# Side-chain substitutions in a minibinder against a transcription activator effector binding protein

The binding site on this transcription activator effector binding protein from Desulfovibrionaceae mixes aromatic rings, prolines and alanines with charged side chains and exposed backbone. A binder must cover the nonpolar surface while leaving polar groups with a partner or with access to water. All structures and binding outcomes here are computed, and none is measured.

Target sequence: MDIRVVMLSAFTVAGIRAYGPYSVSAPEAWNTLAPWLARMEKSGAELSYWGIMHDDIHITQPEKIRYDAMVAVPADLRLDGSVFARRMDACEYAMAEHKGPYHEVQAIWLSLFWDWLPFSGRCPATLPCLEQYMGNPVRTPSALLTTRLYLPLAPL

Starting 91-residue minibinder: MRVASLELPGVKVRIYASDDMLEFEVEVEGETYYPMFNWYNPEESDIENEEVIRKQFESLKRFLKRNFGVDAFDSEEAYEKFLEAFEELRK

Backbone model:
Amino acid sequence: MDIRVVMLSAFTVAGIRAYGPYSVSAPEAWNTLAPWLARMEKSGAELSYWGIMHDDIHITQPEKIRYDAMVAVPADLRLDGSVFARRMDACEYAMAEHKGPYHEVQAIWLSLFWDWLPFSGRCPATLPCLEQYMGNPVRTPSALLTTRLYLPLAPL
Amino acid sequence: MRVASLELPGVKVRIYASDDMLEFEVEVEGETYYPMFNWYNPEESDIENEEVIRKQFESLKRFLKRNFGVDAFDSEEAYEKFLEAFEELRK
Repeated sequence: MDIRVVMLSAFTVAGIRAYGPYSVSAPEAWNTLAPWLARMEKSGAELSYWGIMHDDIHITQPEKIRYDAMVAVPADLRLDGSVFARRMDACEYAMAEHKGPYHEVQAIWLSLFWDWLPFSGRCPATLPCLEQYMGNPVRTPSALLTTRLYLPLAPL
Repeated sequence: MRVASLELPGVKVRIYASDDMLEFEVEVEGETYYPMFNWYNPEESDIENEEVIRKQFESLKRFLKRNFGVDAFDSEEAYEKFLEAFEELRK
């Protein structure tokens, strides 16, 4: 597993939030967002697809866990009432990439948290963990999906 | 990989199954979707388990109804066709 430290500049995202354990809330959010994504893609916009995990499952009550299914958009994009916009702060991340079925991604997260982070000399930031899907996740066969995992890092 | 399909008014579904994957290719309103029903749990890919099959049917029905207003999956006849597709997968 190849892990790189990268800097992401601030960016604006638009999408929806779902609540509950990520195994429930993430599918719900993406499946619900699917028609809106189709409209955005037809407009010719070049989209990047982001899952934003706001809460630590060991601390936050399951029903209060927040997942955002989002796409990167221009900061001044007009939005209809079906989605909301959010600004993502600039941050350094430990990044890993997974090709294949999404159910395998959890093992990559565990490796980042338990095999890499303790020996990296870095501390986690109090910002969300991110997943970038390298294609529209509700329009990409699961076996062909590439997922980039982003673990936020506190400044050195 | 095993494949089956079914077609109902307004929707075409192709089902792909392997030992650890069950995936739905859903064509509706001229677009193709791969809804996230089974991304997190390989047990949800057991095509021999009637409880799993019912769960997948309800997920597909909810997806189509909520997002596209498609009611084709509201009937017992639709469920029977869904079961027939799973019979094909098991062959």

## The binder's aromatic loop and its surroundings

The first variant changes binder tyrosine 40 to phenylalanine and arginine 62 to lysine, and it is a better predicted binder than the start. Loop residue 40 gives up a hydrogen bond to target Tyr102 but still lies against that residue, Ser23, Ala26 and Pro27, and now reaches Tyr22. On the binder's first helix, Lys62 forms a salt bridge with target Glu28, whereas arginine has no stable partner. Either substitution could explain the gain, and both are kept.

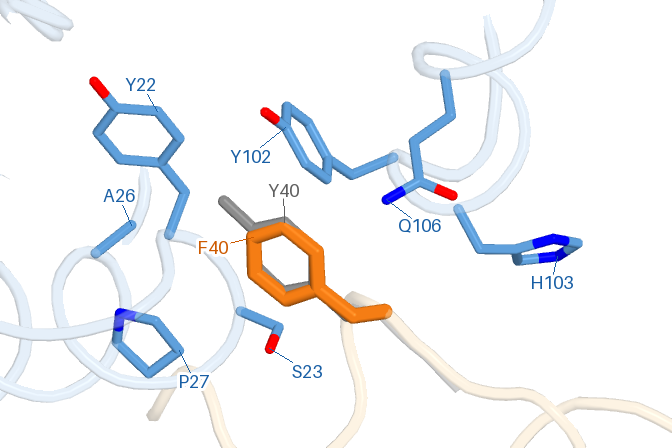
Tyrosine 40 to phenylalanine, with the old side chain gray, the new one orange, and target residues including Tyr22, Pro27 and Tyr102 blue. These views use one predicted model apiece and draw its polar contacts as dashes; only those that persist from model to model count as bonds in the text.

Changing glutamate 31 to phenylalanine, on the binder's fourth strand, leaves predicted affinity about the same. Salt bridges with target Lys42 and Arg139 give way to packing against these residues and Ala38. Nonpolar contact may offset the lost charge pairing. Glu31 stays.

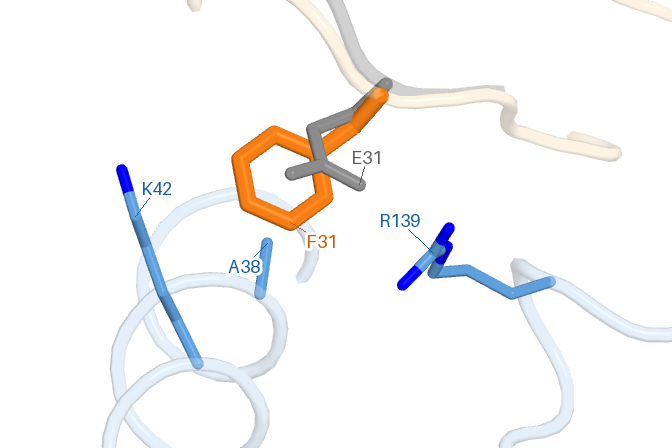
Glutamate 31 to phenylalanine, beside target Ala38, Lys42 and Arg139.

A variant combining tryptophan 39 to methionine with phenylalanine 40 to tyrosine is expected to be a weaker binder than the best design so far. Binder Met39 retains the backbone hydrogen bond to target His103 and contact with Tyr102, but loses Tyr133, Pro137 and Leu145. Binder Tyr40 hydrogen-bonds to target Glu131 while leaving Tyr22 and Pro27. Reduced packing at either position could be responsible, and neither substitution is adopted.

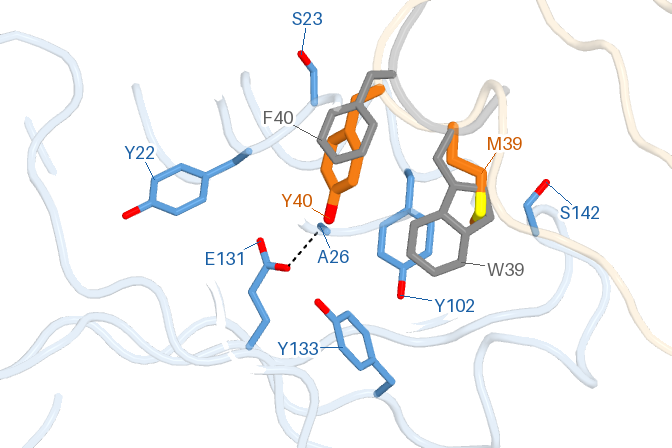
Tryptophan 39 to methionine and phenylalanine 40 to tyrosine, near target Tyr22, Tyr102, Glu131 and Tyr133.

Predicted affinity is lower on changing phenylalanine 63 to tryptophan in the binder's first helix. The larger ring still rests on target Asn31 and adds a hydrogen bond to its backbone. However, binder Asn67 loses its own bond to that backbone, and binder Lys62 loses its salt bridge. The added bulk may unsettle these neighbours, and Phe63 remains.

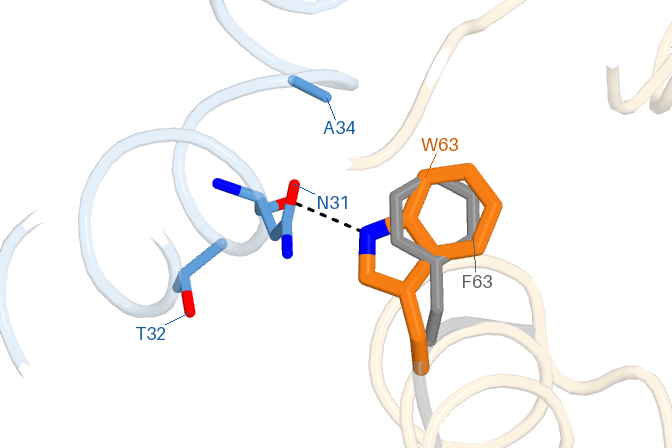
Phenylalanine 63 to tryptophan, with target Asn31, Thr32 and Ala34.

With serine 45 changed to leucine, the design is more likely to bind, by the model. Neither residue at this binder loop position makes a lasting target contact, and binder Phe40 loses touch with target Ala26, so the contacts do not explain the gain. Leu45 is carried forward.

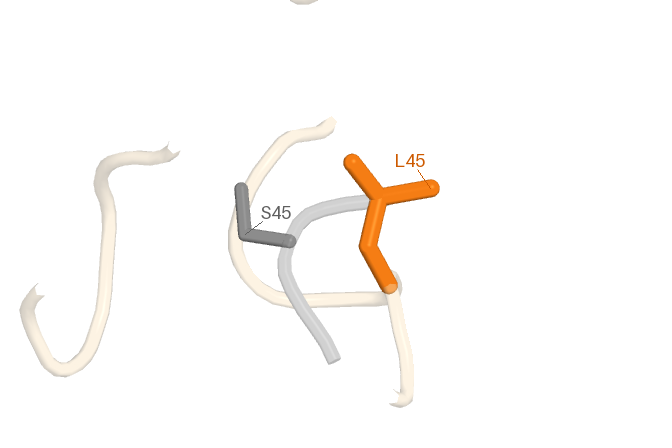
Serine 45 to leucine, with no target residue near enough to draw.

Changing asparagine 41 to glutamate in the binder's loop gives a far poorer predicted binder. Asparagine only grazes target His103, while glutamate contacts and hydrogen-bonds to target Ser23. Binder Trp39 also separates from target Tyr133. That loss, or the cost of partly burying a charge, may outweigh the new bond. Asn41 is retained.

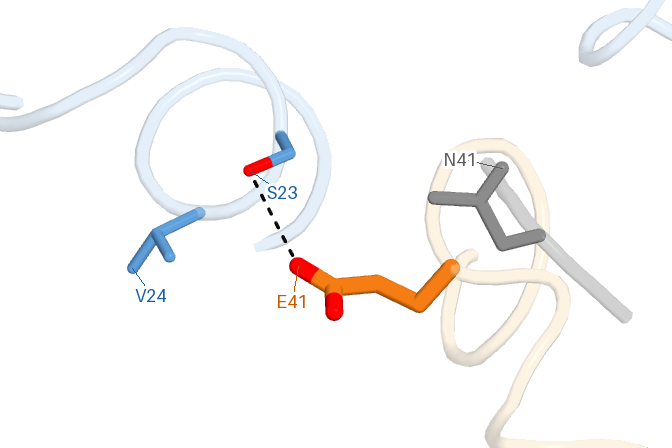
Asparagine 41 to glutamate, beside target Ser23 and Val24.

The substitution of binder tryptophan 39 to proline makes predicted affinity much lower. The backbone bond to target His103 survives, and proline touches target Pro27 and Tyr102, but contacts with Tyr133, Pro137 and Leu145 disappear. Binder Phe40 and Pro42 also lose packing. The small, rigid ring probably fails to span tryptophan's surface and may distort the loop, so Trp39 stays.

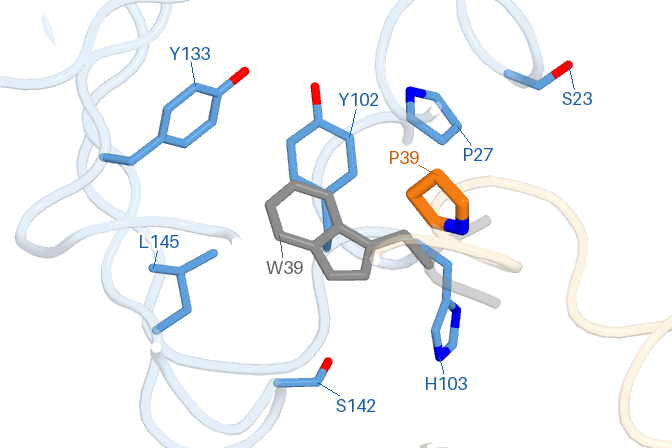
Tryptophan 39 to proline, among target Pro27, Tyr102, His103, Tyr133 and Leu145.

A variant changing binder phenylalanine 40 to histidine is much less likely to bind, by the model. Histidine keeps only target Ser23, losing Tyr22, Pro27 and Tyr102, while binder Trp39 comes away from target Pro137 and Leu145. A smaller, more polar ring appears ill suited to this largely nonpolar patch, and it is not kept.

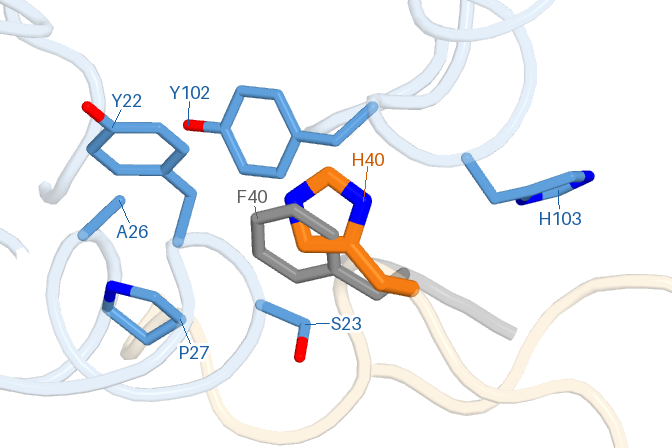
Phenylalanine 40 to histidine, with target Tyr22, Ser23, Pro27 and Tyr102.

Changing binder phenylalanine 40 to tyrosine, this time alone, yields a far poorer predicted binder. The ring holds target Ser23 and Tyr102 but loses Tyr22 and Pro27. Because these side chains differ only by a hydroxyl, the patch seems to accommodate that group badly. Phe40 remains, and the comparison suggests that it contributes to the first variant's gain.

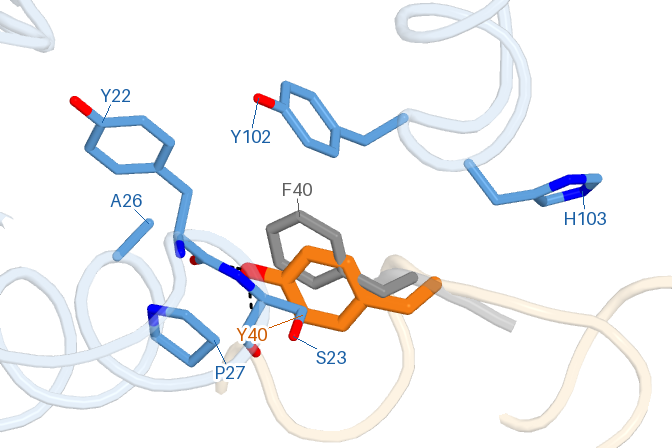
Phenylalanine 40 to tyrosine, near target Tyr22, Ser23, Pro27 and Tyr102.

## The target's Val138 loop and nearby helices

Predicted affinity is higher when binder tyrosine 34 changes to leucine. This loop residue keeps its backbone hydrogen bond to target Val138 and its packing against Arg139 and Pro141, but releases Thr140. Binder Glu31 and Tyr33 now reach target Ala38, and binder Phe40 regains target Ala26. An unfavorable approach between binder Asp20 and target Glu104 also disappears. The smaller side chain may let the surfaces settle together more comfortably. Leu34 joins the best design so far.

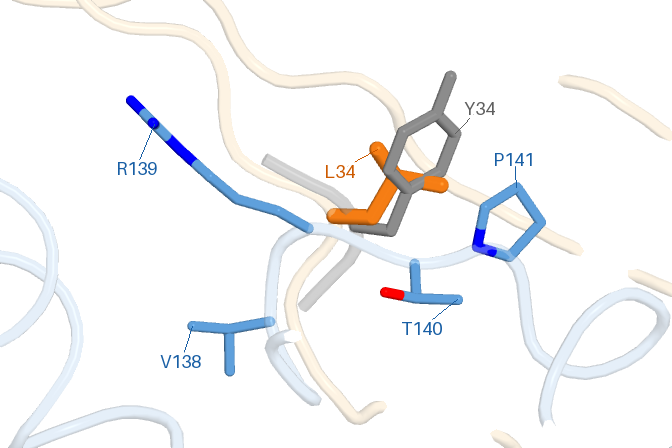
Tyrosine 34 to leucine, along target Val138, Arg139, Thr140 and Pro141.

Together, aspartate 20 to methionine and arginine 66 to lysine leave predicted affinity essentially unchanged. Binder loop residue 20 stays peripheral, brushing target Ala143 instead of His103. On the binder's first helix, Lys66 preserves the salt bridge to target Glu28 and adds packing and a hydrogen bond with Thr32. The pair brings no net benefit and is set aside.

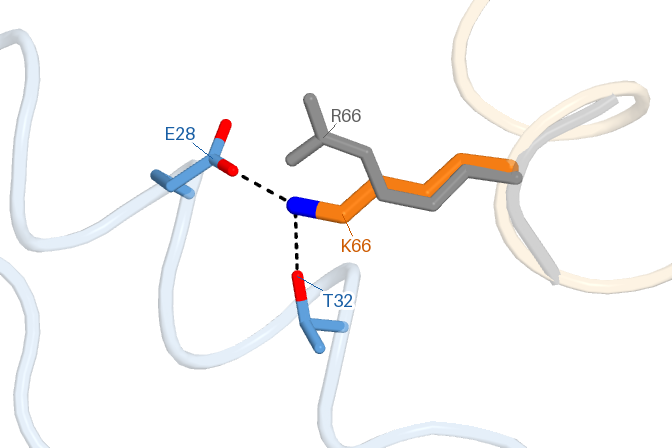
Arginine 66 to lysine, beside target Glu28 and Thr32.

The variant with methionine 36 changed to tyrosine is expected to be a much weaker binder. In the binder's loop, methionine lies against target Ala26, Pro27 and Trp30, with its backbone bonded to Asn31. Tyrosine instead touches target Pro137 and Ser142 and hydrogen-bonds to the backbone of Pro137 and Thr140. These bonds apparently cannot replace the fit of a flexible nonpolar chain against the target helix. Met36 is retained.

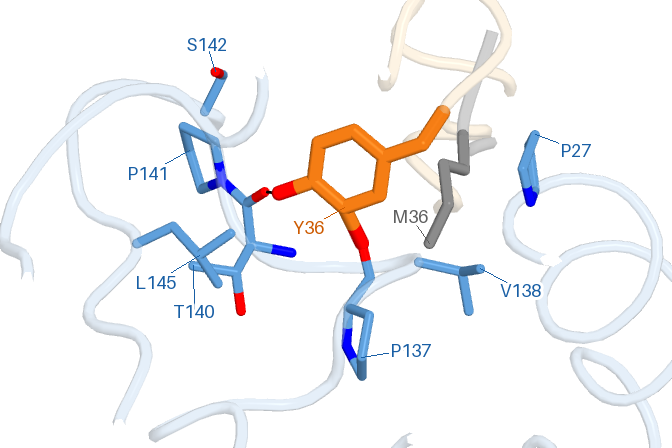
Methionine 36 to tyrosine, with target Pro27, Pro137, Thr140 and Ser142.

On the binder's third strand, glutamate 23 to methionine gives much lower predicted affinity. A hydrogen bond to the backbone of target Ser142 is exchanged for contact with Pro141, and binder Met36 loses target Ala26. The carboxylate probably satisfies a backbone donor that methionine serves poorly. Glu23 stays.

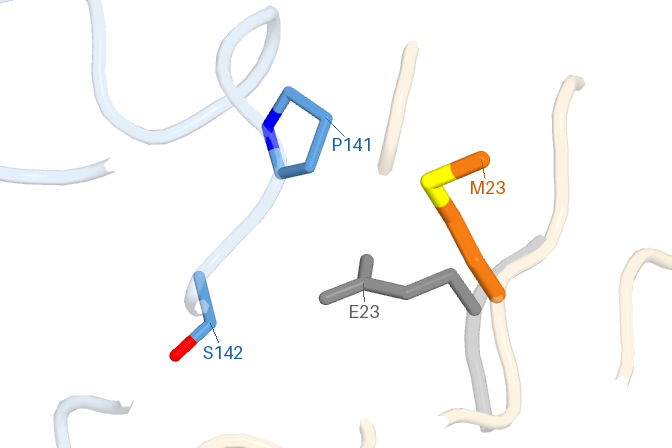
Glutamate 23 to methionine, next to target Pro141 and Ser142.

## The target surfaces around Tyr22 and Ala38

Changing binder phenylalanine 40 to leucine makes the design much less likely to bind, by the model. Leucine touches only target Ser23, giving up Tyr22, Ala26, Pro27 and Tyr102. Nonpolar character alone thus seems insufficient without the reach and flat face of a phenyl ring. Phe40 is kept.

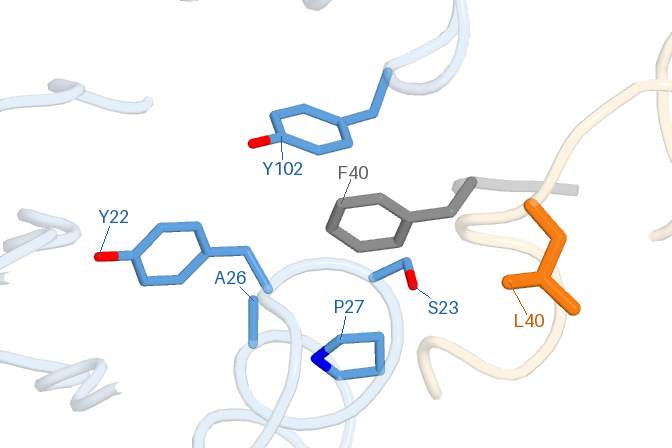
Phenylalanine 40 to leucine, among target Tyr22, Ser23, Ala26, Pro27 and Tyr102.

A variant pairing tyrosine 33 to valine with leucine 34 to tryptophan is a far poorer predicted binder. On the binder's fourth strand, residue 33 shifts from target Ala34 and Ala38 to Val138 and Arg139. Binder Trp34 keeps leucine's contacts and adds target Thr140, while binder Asp20 again approaches target Glu104. Binder Glu31, Met36 and Phe63 all lose contacts with helical alanines of the target, suggesting a shift toward the target loop. The two effects cannot be separated, and both substitutions are dropped.

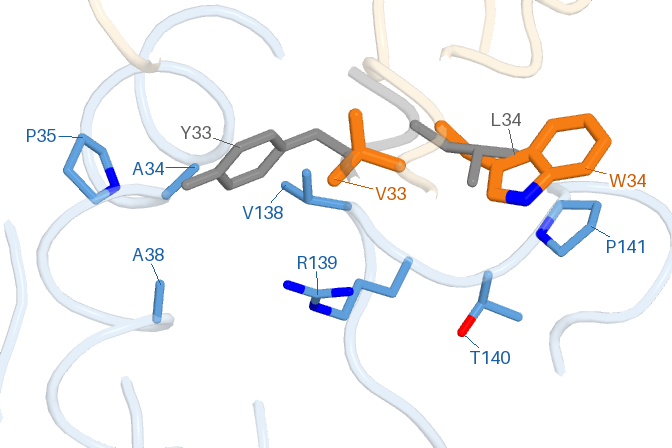
Tyrosine 33 to valine and leucine 34 to tryptophan, with target Ala34, Ala38 and Val138 through Pro141.

## The complete interface

The best design overall combines tyrosine 34 to leucine, tyrosine 40 to phenylalanine, serine 45 to leucine and arginine 62 to lysine. It is a far better predicted binder than the start, and its interface is modelled with confidence.

Final sequence: MRVASLELPGVKVRIYASDDMLEFEVEVEGETYLPMFNWFNPEELDIENEEVIRKQFESLKKFLKRNFGVDAFDSEEAYEKFLEAFEELRK

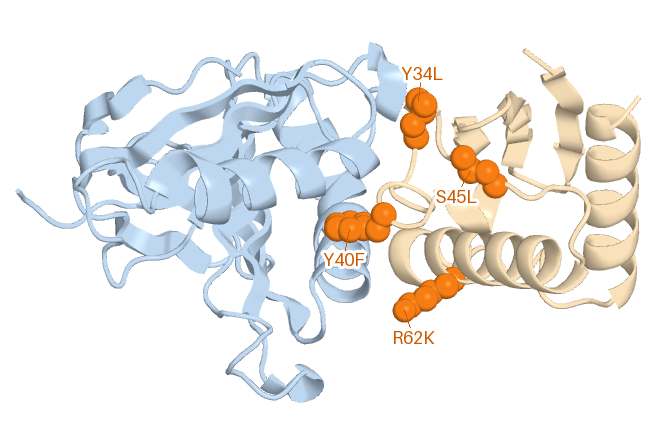
The whole final complex, with the target pale blue, the binder pale orange and side chains that differ from the start as orange spheres.

The predictions favor a binder loop with closely fitting nonpolar side chains: Met36 against target Ala26, Pro27 and Trp30, a broad Trp39 across target Tyr102, Tyr133, Pro137 and Leu145, and an unsubstituted Phe40 ring reaching target Tyr22. Leucine is preferred to tyrosine at binder position 34 and, for unexplained reasons, to serine at 45.

Around this core, the favored design uses Glu23 to bond with the backbone of target Ser142, and its own backbone to bond with target Asn31, His103, Val138 and Arg139. Positive side chains at binder positions 62 and 66 face target Glu28, although their separate value is untested, while binder position 31 accepts glutamate or phenylalanine.

On the binder, the predictions argue against tyrosine, histidine or leucine at 40, proline at 39, tyrosine at 36, glutamate at 41, methionine at 23 and tryptophan at 63. They tend to favor preserving established contacts over adding a hydrogen bond that disturbs them.